# Fitting a helical minibinder to microsomal glutathione S-transferase 3

The target, microsomal glutathione S-transferase 3: MDVTIPSEYGYVLLVALAGTFVNQWHSLLTSSKRKKAQVPYPICYATDGEITPGTDKYVFNCAQRAHANYVESMPQFYVSMMISGLTHPQIAAGLGATYLVGRIVYAIGYVDPGKVSGKGRLQGSPFIYAAQIGLWGYAGHAVWRMIMG

The starting design, a minibinder of 92 residues: SRIKERLREAFLAFFEVMFEIIYEASQDDGDIDVDAVEERLDRISLALFLLMFAETEEQAERIIEEFNADIEALRRELREARERRERRERRQ

A model of the two together, with the target as the first chain:
Amino acid sequence: MDVTIPSEYGYVLLVALAGTFVNQWHSLLTSSKRKKAQVPYPICYATDGEITPGTDKYVFNCAQRAHANYVESMPQFYVSMMISGLTHPQIAAGLGATYLVGRIVYAIGYVDPGKVSGKGRLQGSPFIYAAQIGLWGYAGHAVWRMIMG
Amino acid sequence: SRIKERLREAFLAFFEVMFEIIYEASQDDGDIDVDAVEERLDRISLALFLLMFAETEEQAERIIEEFNADIEALRRELREARERRERRERRQ
Repeated sequence: MDVTIPSEYGYVLLVALAGTFVNQWHSLLTSSKRKKAQVPYPICYATDGEITPGTDKYVFNCAQRAHANYVESMPQFYVSMMISGLTHPQIAAGLGATYLVGRIVYAIGYVDPGKVSGKGRLQGSPFIYAAQIGLWGYAGHAVWRMIMG
Repeated sequence: SRIKERLREAFLAFFEVMFEIIYEASQDDGDIDVDAVEERLDRISLALFLLMFAETEEQAERIIEEFNADIEALRRELREARERRERRERRQ
């Protein structure tokens, strides 16, 4: 089966570009919390001092963990989205956008000191999971058809 | 087909639980077990993925059994968390 890139693939590329700015936003969030917690480079996670929920070092660790979680998940997100867009560009872009909104909500919830143990991240997790499942489904279908077809 | 119908039912159950997770996670005094919820979400997402590619009724039924167990466990956790929150609110 031959695959032609749909004209609407630009929506997928727009979301992919937005994902790079979301990554930069995570960096800025973590840098801000690092400065407030007075955690010097190259320390990744604060381990000394006041590291209980609500403290500056704890909030910095939450920001750092949210960023790491995003980066760790980027391969499955980008690969599944770019493949899904080959057959269903508008759906792939919509799921991708949902994923990115979920990531922002996840990070904001993670660093919220009013939600102990990073509980606020669950406000974003369902959007992330729903979008990723959808992207895997469309990508798997597209790949299967190309192999069998 | 019956596999497509089961898949649709599974997605509806997942979306219902998803909205309840968001609601309970948004409560200031909620006490959801975050690690347990994320663990269940990981298993549910894998089950939905496998169900999308199930080729036989037998494959689908095995996957659905695990999916339903995880969904019910999530519903239980969310219900219990809500009840604990409501008891605290009554005592205040």

The site is a largely helical stretch of the target. At one end lie the basic residues Lys115, Lys119 and Arg121. From there a mostly nonpolar surface runs through Leu122, Pro126, Tyr129 and Ile133 to Trp136, Gly137 and Gly140. The binder covers it with its first two helices and the loop between them.

All structures here are computed models of the complex, and all outcomes are predictions drawn from them, with nothing measured. Each mutant is compared with its parent, the best design up to that point.

## Along the two contact helices

What happens with I22Q/M52V/F53Q, which alters the binder's first helix and the far end of its second?

Predicted affinity decreases sharply, and the parent is kept. In the parent, Ile22 rests on the target's Pro126 and Phe127, while Met52 and Phe53 cover its Gly137 and Gly140. Glycines leave room for bulky neighbors, so smaller or more polar side chains may cover them poorly. The mutant cannot be placed reliably, however, and no single change can be blamed.

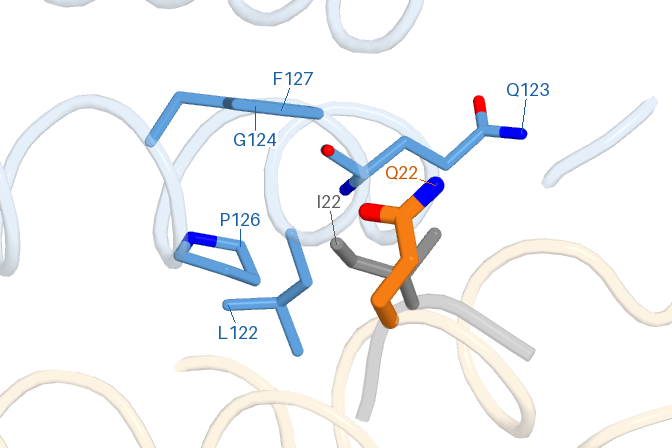
I22Q is shown near the target's Pro126 and Phe127, with the old side chain gray, the new one orange and target residues blue. These views use one predicted model apiece and draw its polar contacts as dashes; the text counts only contacts that most of the models share.

How does F14T/F15A/V37K fare?

This mutant is predicted to bind more weakly and is dropped. The parent's Phe14 lies against the target's Tyr129, Ala130 and Ile133, its Phe15 grazes Ala130, and its Val37 meets Leu122. Removing aromatic rings and setting a charge beside a leucine probably costs nonpolar packing, though the mutant's position is too uncertain to show it.

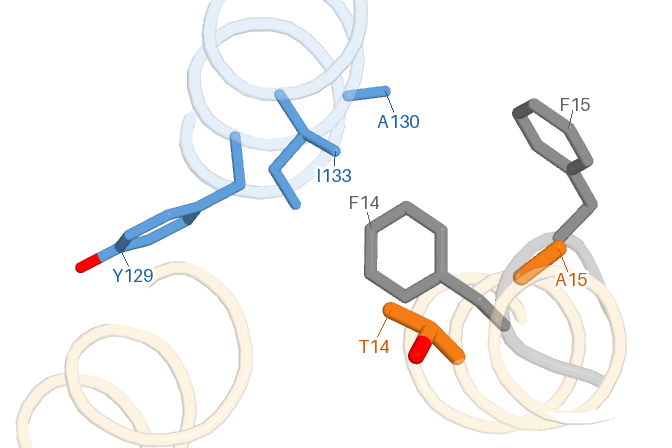
F14T and F15A are shown with the target's Tyr129, Ala130 and Ile133.

What does a charge reversal in the second helix, E38K, do?

It is predicted to be severely damaging, so the glutamate stays. The binder's Glu38 forms a salt bridge with the target's Arg121, hydrogen-bonds to Ser125 and leans on Arg121 and Leu122. No dependable arrangement emerges with lysine. The likely reason is that attraction to the arginine becomes repulsion.

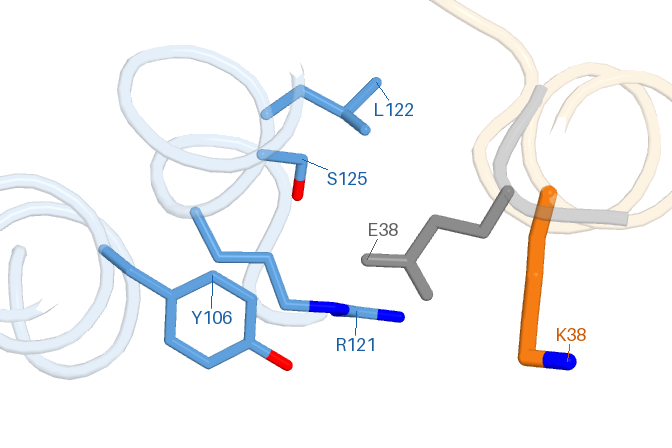
E38K, laid onto the parent's pose, is shown among the target's Tyr106, Arg121, Leu122 and Ser125.

What follows when I22W/D28H/V34Y puts rings in both helices and the loop?

Predicted affinity is about the same, and the parent is retained. Trp22 keeps isoleucine's contacts with the target's Pro126 and Phe127, and Tyr34 reaches its Arg121 as well as Lys119 and Leu122. Meanwhile, His28 gives up aspartate's salt bridge to the target's Lys115, and the binder's Gly30 and Glu38 lose their hydrogen bonds. Added packing may offset the lost polar contacts.

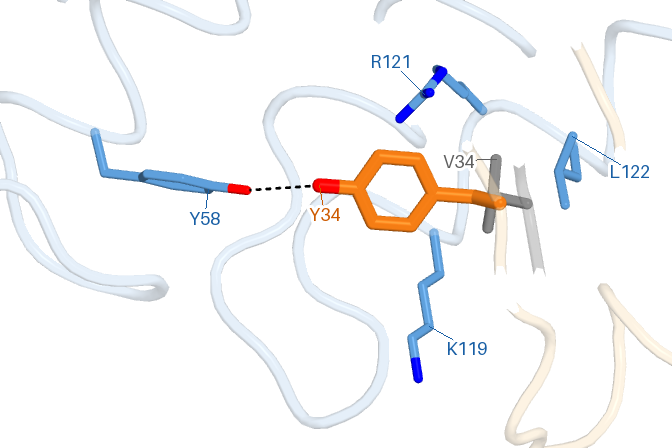
V34Y is shown beside the target's Lys119, Arg121 and Leu122.

## Around the target's Tyr129 and Ile133

What is the effect of removing a charge from the second helix with D42Q?

The change is predicted to be tolerated, with no clear gain, and is not adopted. Like aspartate, Gln42 touches the target's Tyr129 and hydrogen-bonds to it, and the binder's Glu38 now bonds to that tyrosine too. An amide can partner a hydroxyl much as a carboxylate can, which suggests that charge is dispensable here.

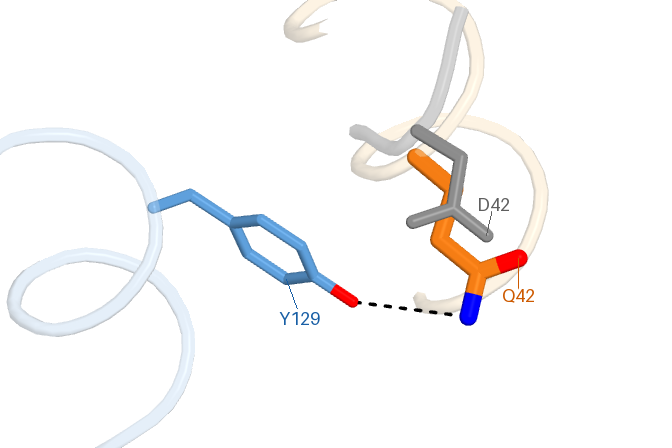
D42Q is shown next to the target's Tyr129.

How does the first helix take F11L?

The modelled interaction gets stronger, and this mutant becomes the parent. Phe11 sits against the target's Ile133, whereas the smaller Leu11 hardly reaches it. The binder's Ala25 and Glu38 also lose their packing against the target's Gln123 and Leu122, respectively. These contacts do not explain the gain, although leucine's greater tendency to form helices might contribute.

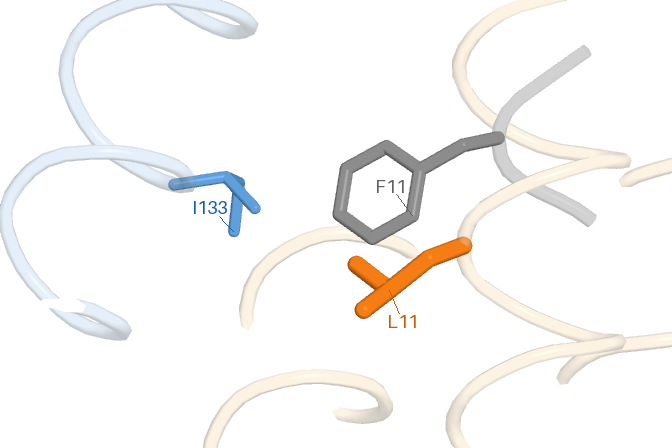
F11L is shown next to the target's Ile133.

And F14E, one turn along the same helix?

The mutant is predicted to bind far more weakly and is discarded. Phe14 packs into the target's surface around Tyr129 and Ala130, but Glu14 only brushes Tyr129. New contacts elsewhere, from the binder's Ile32 and Glu38, do not make up the difference. A carboxylate probably suits this patch poorly because it must shed water without finding a positive partner.

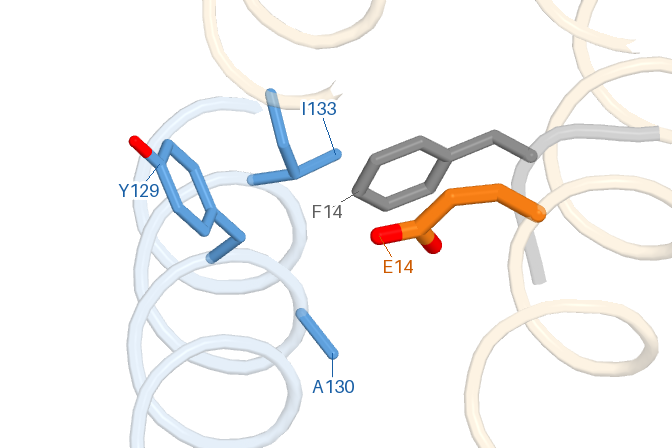
F14E is shown with the target's Tyr129, Ala130 and Ile133.

## The basic patch and the target's Leu122

What comes of V34T, near the start of the second helix?

It is predicted to weaken binding, so the parent stands. Threonine is about the size of valine and meets the same target residues, Lys119, Arg121 and Leu122. Its hydroxyl may be less comfortable against the leucine and the hydrocarbon stems of the basic side chains. Nearby packing also shifts, with the binder's Ile21 leaving Leu122 and its Glu38 gaining that contact.

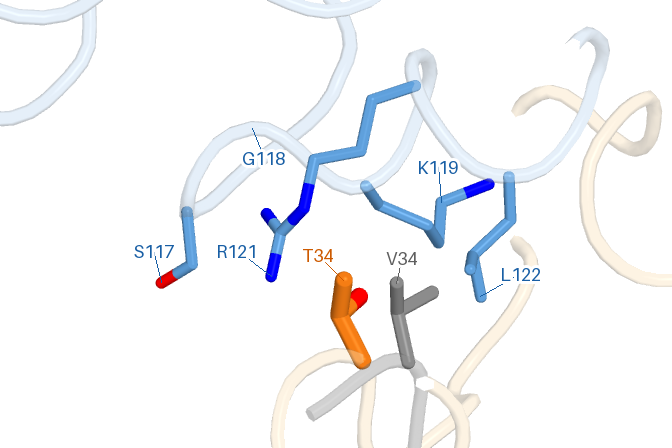
V34T is shown among the target's Lys119, Arg121 and Leu122.

How does I22V/D35V/M52D compare with the parent?

Predicted affinity decreases, and none of the changes is kept. Val22 still reaches the target's Pro126 but misses Phe127, Val35 cannot make aspartate's salt bridge to Arg121, and Asp52 merely skims Trp136 and Gly137. The binder's Phe14 also comes away from Tyr129 and Ala130. Any of these losses could matter, and their shares cannot be separated.

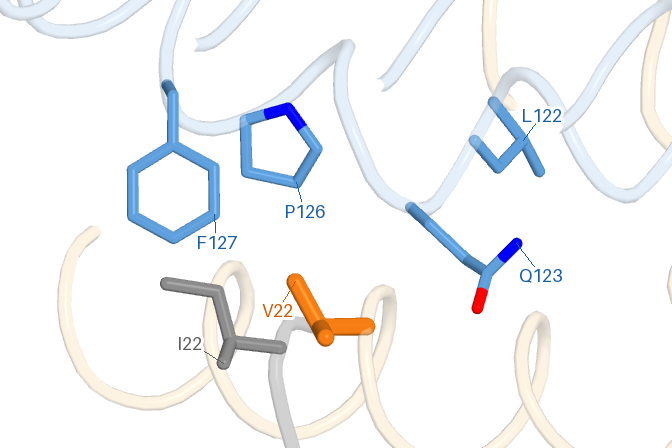
I22V is shown near the target's Pro126 and Phe127.

What does I32Q do in the binder's loop?

The modelled interaction gets weaker, and isoleucine stays. Both side chains touch the target's Leu122, and the mutant even adds packing elsewhere, so the contacts give no clear cause. A polar amide may simply be a poorer neighbor for leucine than a hydrocarbon is.

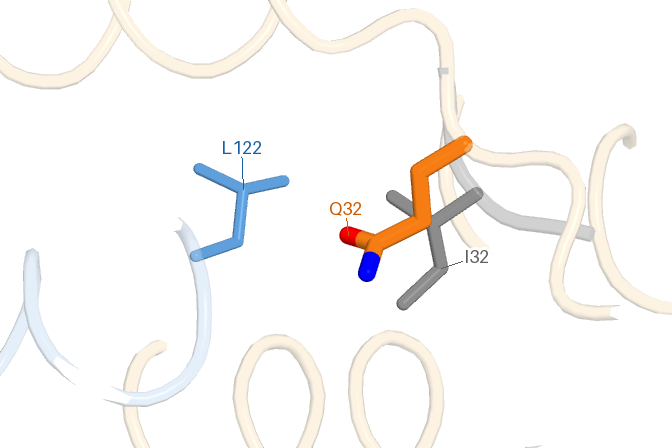
I32Q is shown beside the target's Leu122.

## The face of the second helix

What results from I21V/E38D/S45V?

Predicted affinity decreases greatly, and the parent is unchanged. Its Ile21 contacts the target's Leu122 and Pro126, its Glu38 bonds to Arg121 and Ser125, and its Ser45 lies against Tyr129. Aspartate keeps the charge at position 38 but is one carbon shorter, so it may fall short of those partners. That is tentative, since the other changes come with it and the mutant has no trustworthy placement.

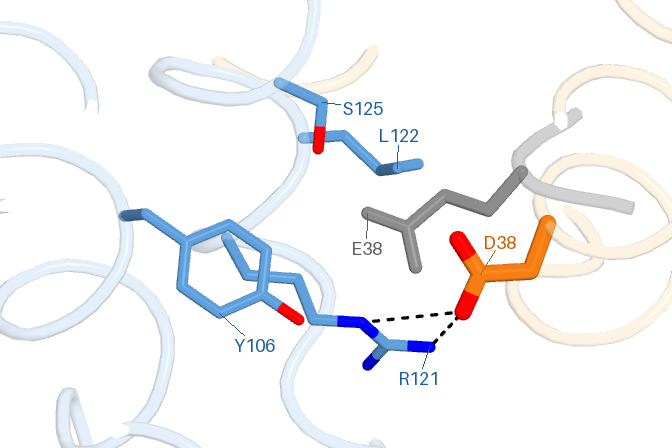
E38D is shown among the target's Tyr106, Arg121, Leu122 and Ser125.

What if an acid is lengthened, as in D42E?

This is predicted to weaken binding, and aspartate is retained. Asp42 hydrogen-bonds to the target's Tyr129, while Glu42 only rests against it. The binder's Glu38 picks up a bond to that tyrosine, and both it and Val34 lose packing against the target's Arg121. Since the equally long glutamine is tolerated in an earlier parent, length alone is an unlikely cause, and the placement of the charge may matter.

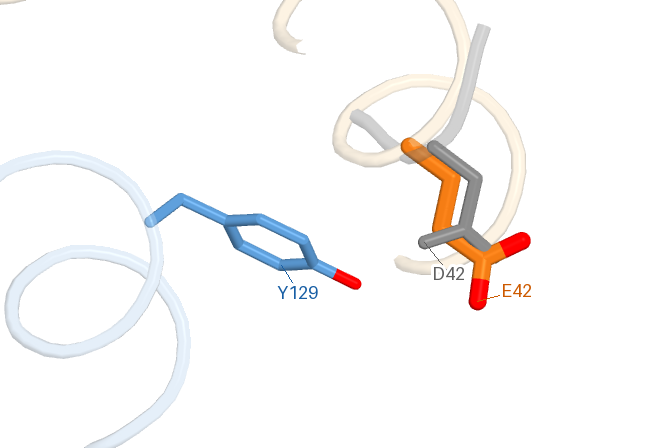
D42E is shown next to the target's Tyr129.

How does the combination S1D/D42Q/S45T behave?

It is predicted to bind more weakly and is set aside. Position 1 has no steady target contact with either residue. Thr45 touches the target's Ile133 as well as Tyr129, but Gln42 scarcely meets the tyrosine this time. The binder's Glu38 bonds to Tyr129 and loses its salt bridge to Arg121. That loss is a plausible cause, though it cannot be assigned to one change.

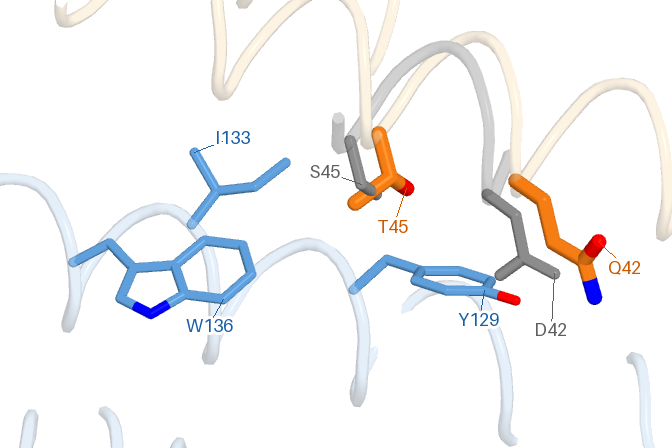
S45T and D42Q are shown with the target's Tyr129, Ile133 and Trp136.

What happens on trimming a side chain with V34A?

Predicted affinity increases, and Ala34 joins Leu11 in the parent. Alanine keeps valine's contacts with the target's Lys119 and Leu122 but no longer touches Arg121. The binder's Glu38 gains packing against Leu122, and its Met52 against Ile133. A small, nonpolar residue that favors helices may seat this segment better than branched valine or threonine. Small size does not seem obligatory, since tyrosine is accommodated here alongside other changes.

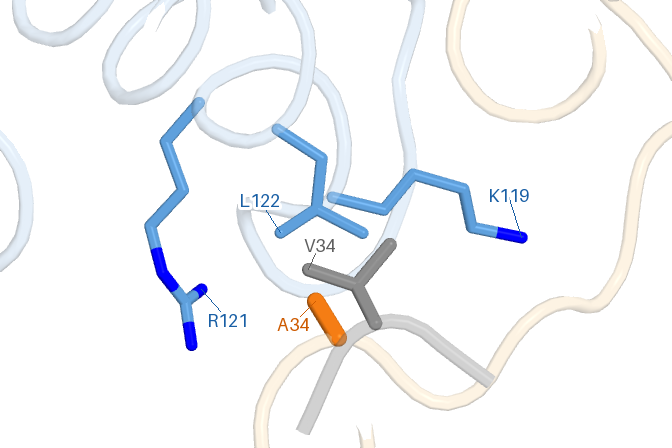
V34A is shown beside the target's Lys119, Arg121 and Leu122.

What is the outcome of G30S/L41M/F67Y, spread over the loop and the second and third helices?

The mutant is predicted to bind much more tightly and becomes the parent. Ser30 preserves glycine's backbone hydrogen bond to the target's Lys119, and position 67 has no steady target contact before or after. Met41 spans the target's Ser125 and Tyr129, where leucine meets only the tyrosine.

Contacts along the first helix also shift. The binder's Phe15 settles against Tyr129 and Ala130, and its Met18 against Ser125, while its Phe14 leaves Ala130 and its Ile21 leaves Leu122 and Pro126. Flexible methionine may allow a better fit, but no mutant tests it alone, so the gain belongs to the whole set.

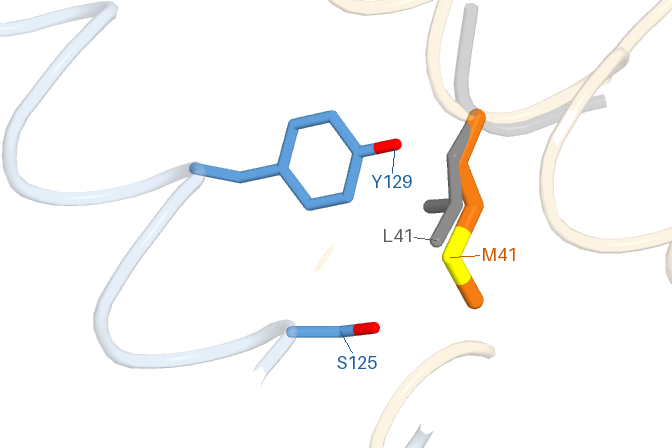
L41M is shown with the target's Ser125 and Tyr129.

How does this parent respond to E38W?

The modelled interaction gets much weaker, and the change is rejected. In this parent, Glu38 pairs with the target's Arg121 and both touches and hydrogen-bonds to its Tyr106. Tryptophan cannot form the salt bridge and may be too large for the space, although its placement is uncertain. Together with the lysine and aspartate mutants, this suggests a need for negative charge and perhaps for glutamate's reach.

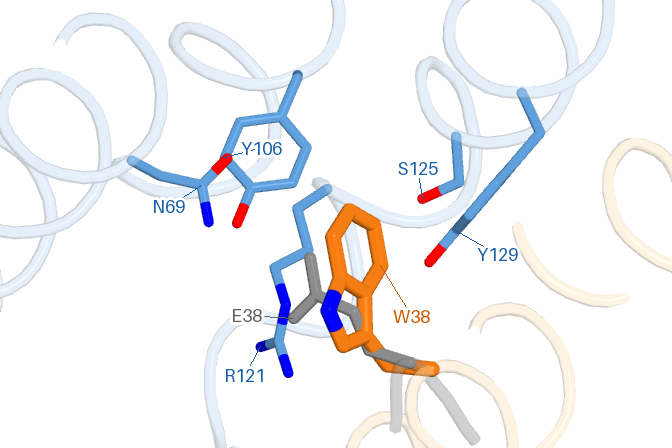
E38W is shown among the target's Asn69, Tyr106, Arg121, Ser125 and Tyr129.

## The loop and the first helix

What does Q27F do in the loop?

It is predicted to be damaging, so glutamine stays. Gln27 makes a backbone hydrogen bond with the target's Lys119, whereas Phe27 makes only glancing contact. A side chain can affect such a bond indirectly, perhaps here by altering the loop's shape. The binder's Phe15 and Met18 also lose the target's Tyr129, while its Phe14 and Ile21 regain earlier contacts.

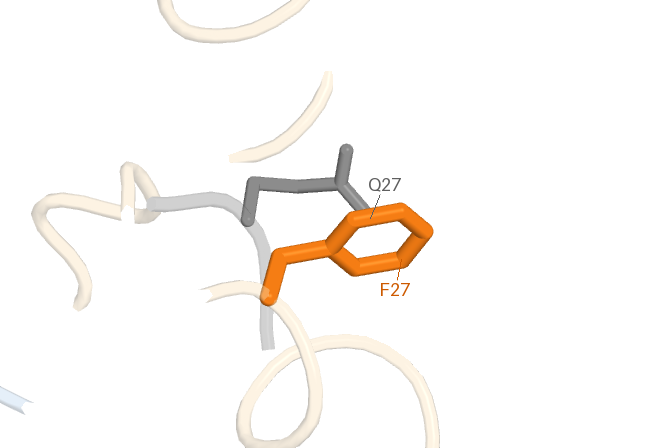
Q27F is shown in close-up, with no target residue near enough to be drawn.

And what of V17A, in the first helix?

Predicted affinity decreases, and valine is kept. Neither residue makes steady contact with the target, so the interface offers no direct explanation. Valine may help to support the binder's own fold.

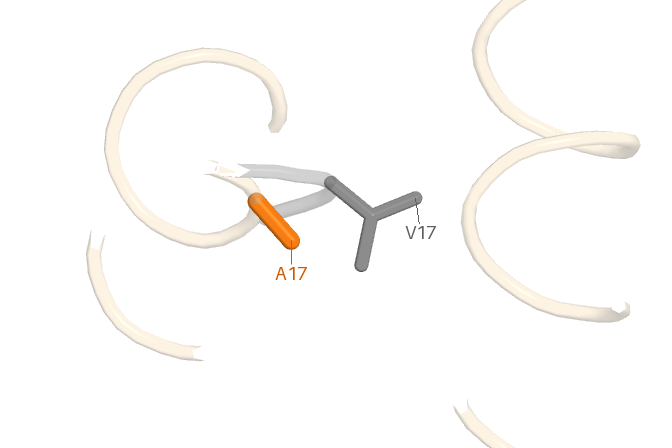
V17A is shown in close-up, without any target residue close enough to appear.

## The whole interface

The best design overall carries F11L/G30S/V34A/L41M/F67Y. It is predicted to bind much more tightly than the starting design, and its interface is modelled with confidence.

Its sequence: SRIKERLREALLAFFEVMFEIIYEASQDDSDIDADAVEERMDRISLALFLLMFAETEEQAERIIEEYNADIEALRRELREARERRERRERRQ

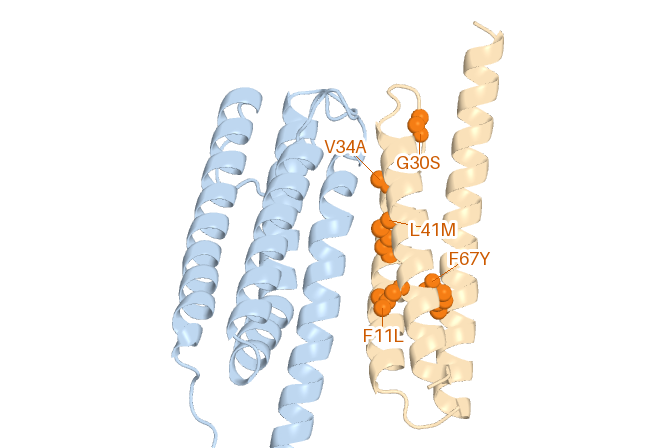
The final complex is shown with the target pale blue, the binder pale orange and the side chains that differ from the start as orange spheres.

At the target's basic end, the predictions favor glutamate at binder position 38, where it reaches Arg121 and Tyr106, with Asp35 also pairing with the arginine. The binder's Ala25, Ser26, Gln27 and Ser30 hold the target's Lys115 and Lys119 through backbone hydrogen bonds. Near the target's Leu122, nonpolar residues are preferred at binder positions 32 and 34, and probably 37, with alanine the best of those tried at 34.

Across the target's Pro126, Tyr129 and Ala130, the favored design presents aromatic and other nonpolar side chains: Phe14, Phe15, Met18, Phe19, Ile22 and Met41. Of these, only Phe14 is tested by a single change. The binder's Asp42 hydrogen-bonds to Tyr129, its small Ser45 lies against Tyr129 and Ile133, and its Phe49 and Phe53 cover Trp136 and Gly140.

The predictions argue against replacing the binder's Glu38, placing charged or polar groups against the nonpolar patches, lengthening Asp42 to glutamate or putting phenylalanine at position 27. They also favor keeping Val17, even though it has no steady contact with the target.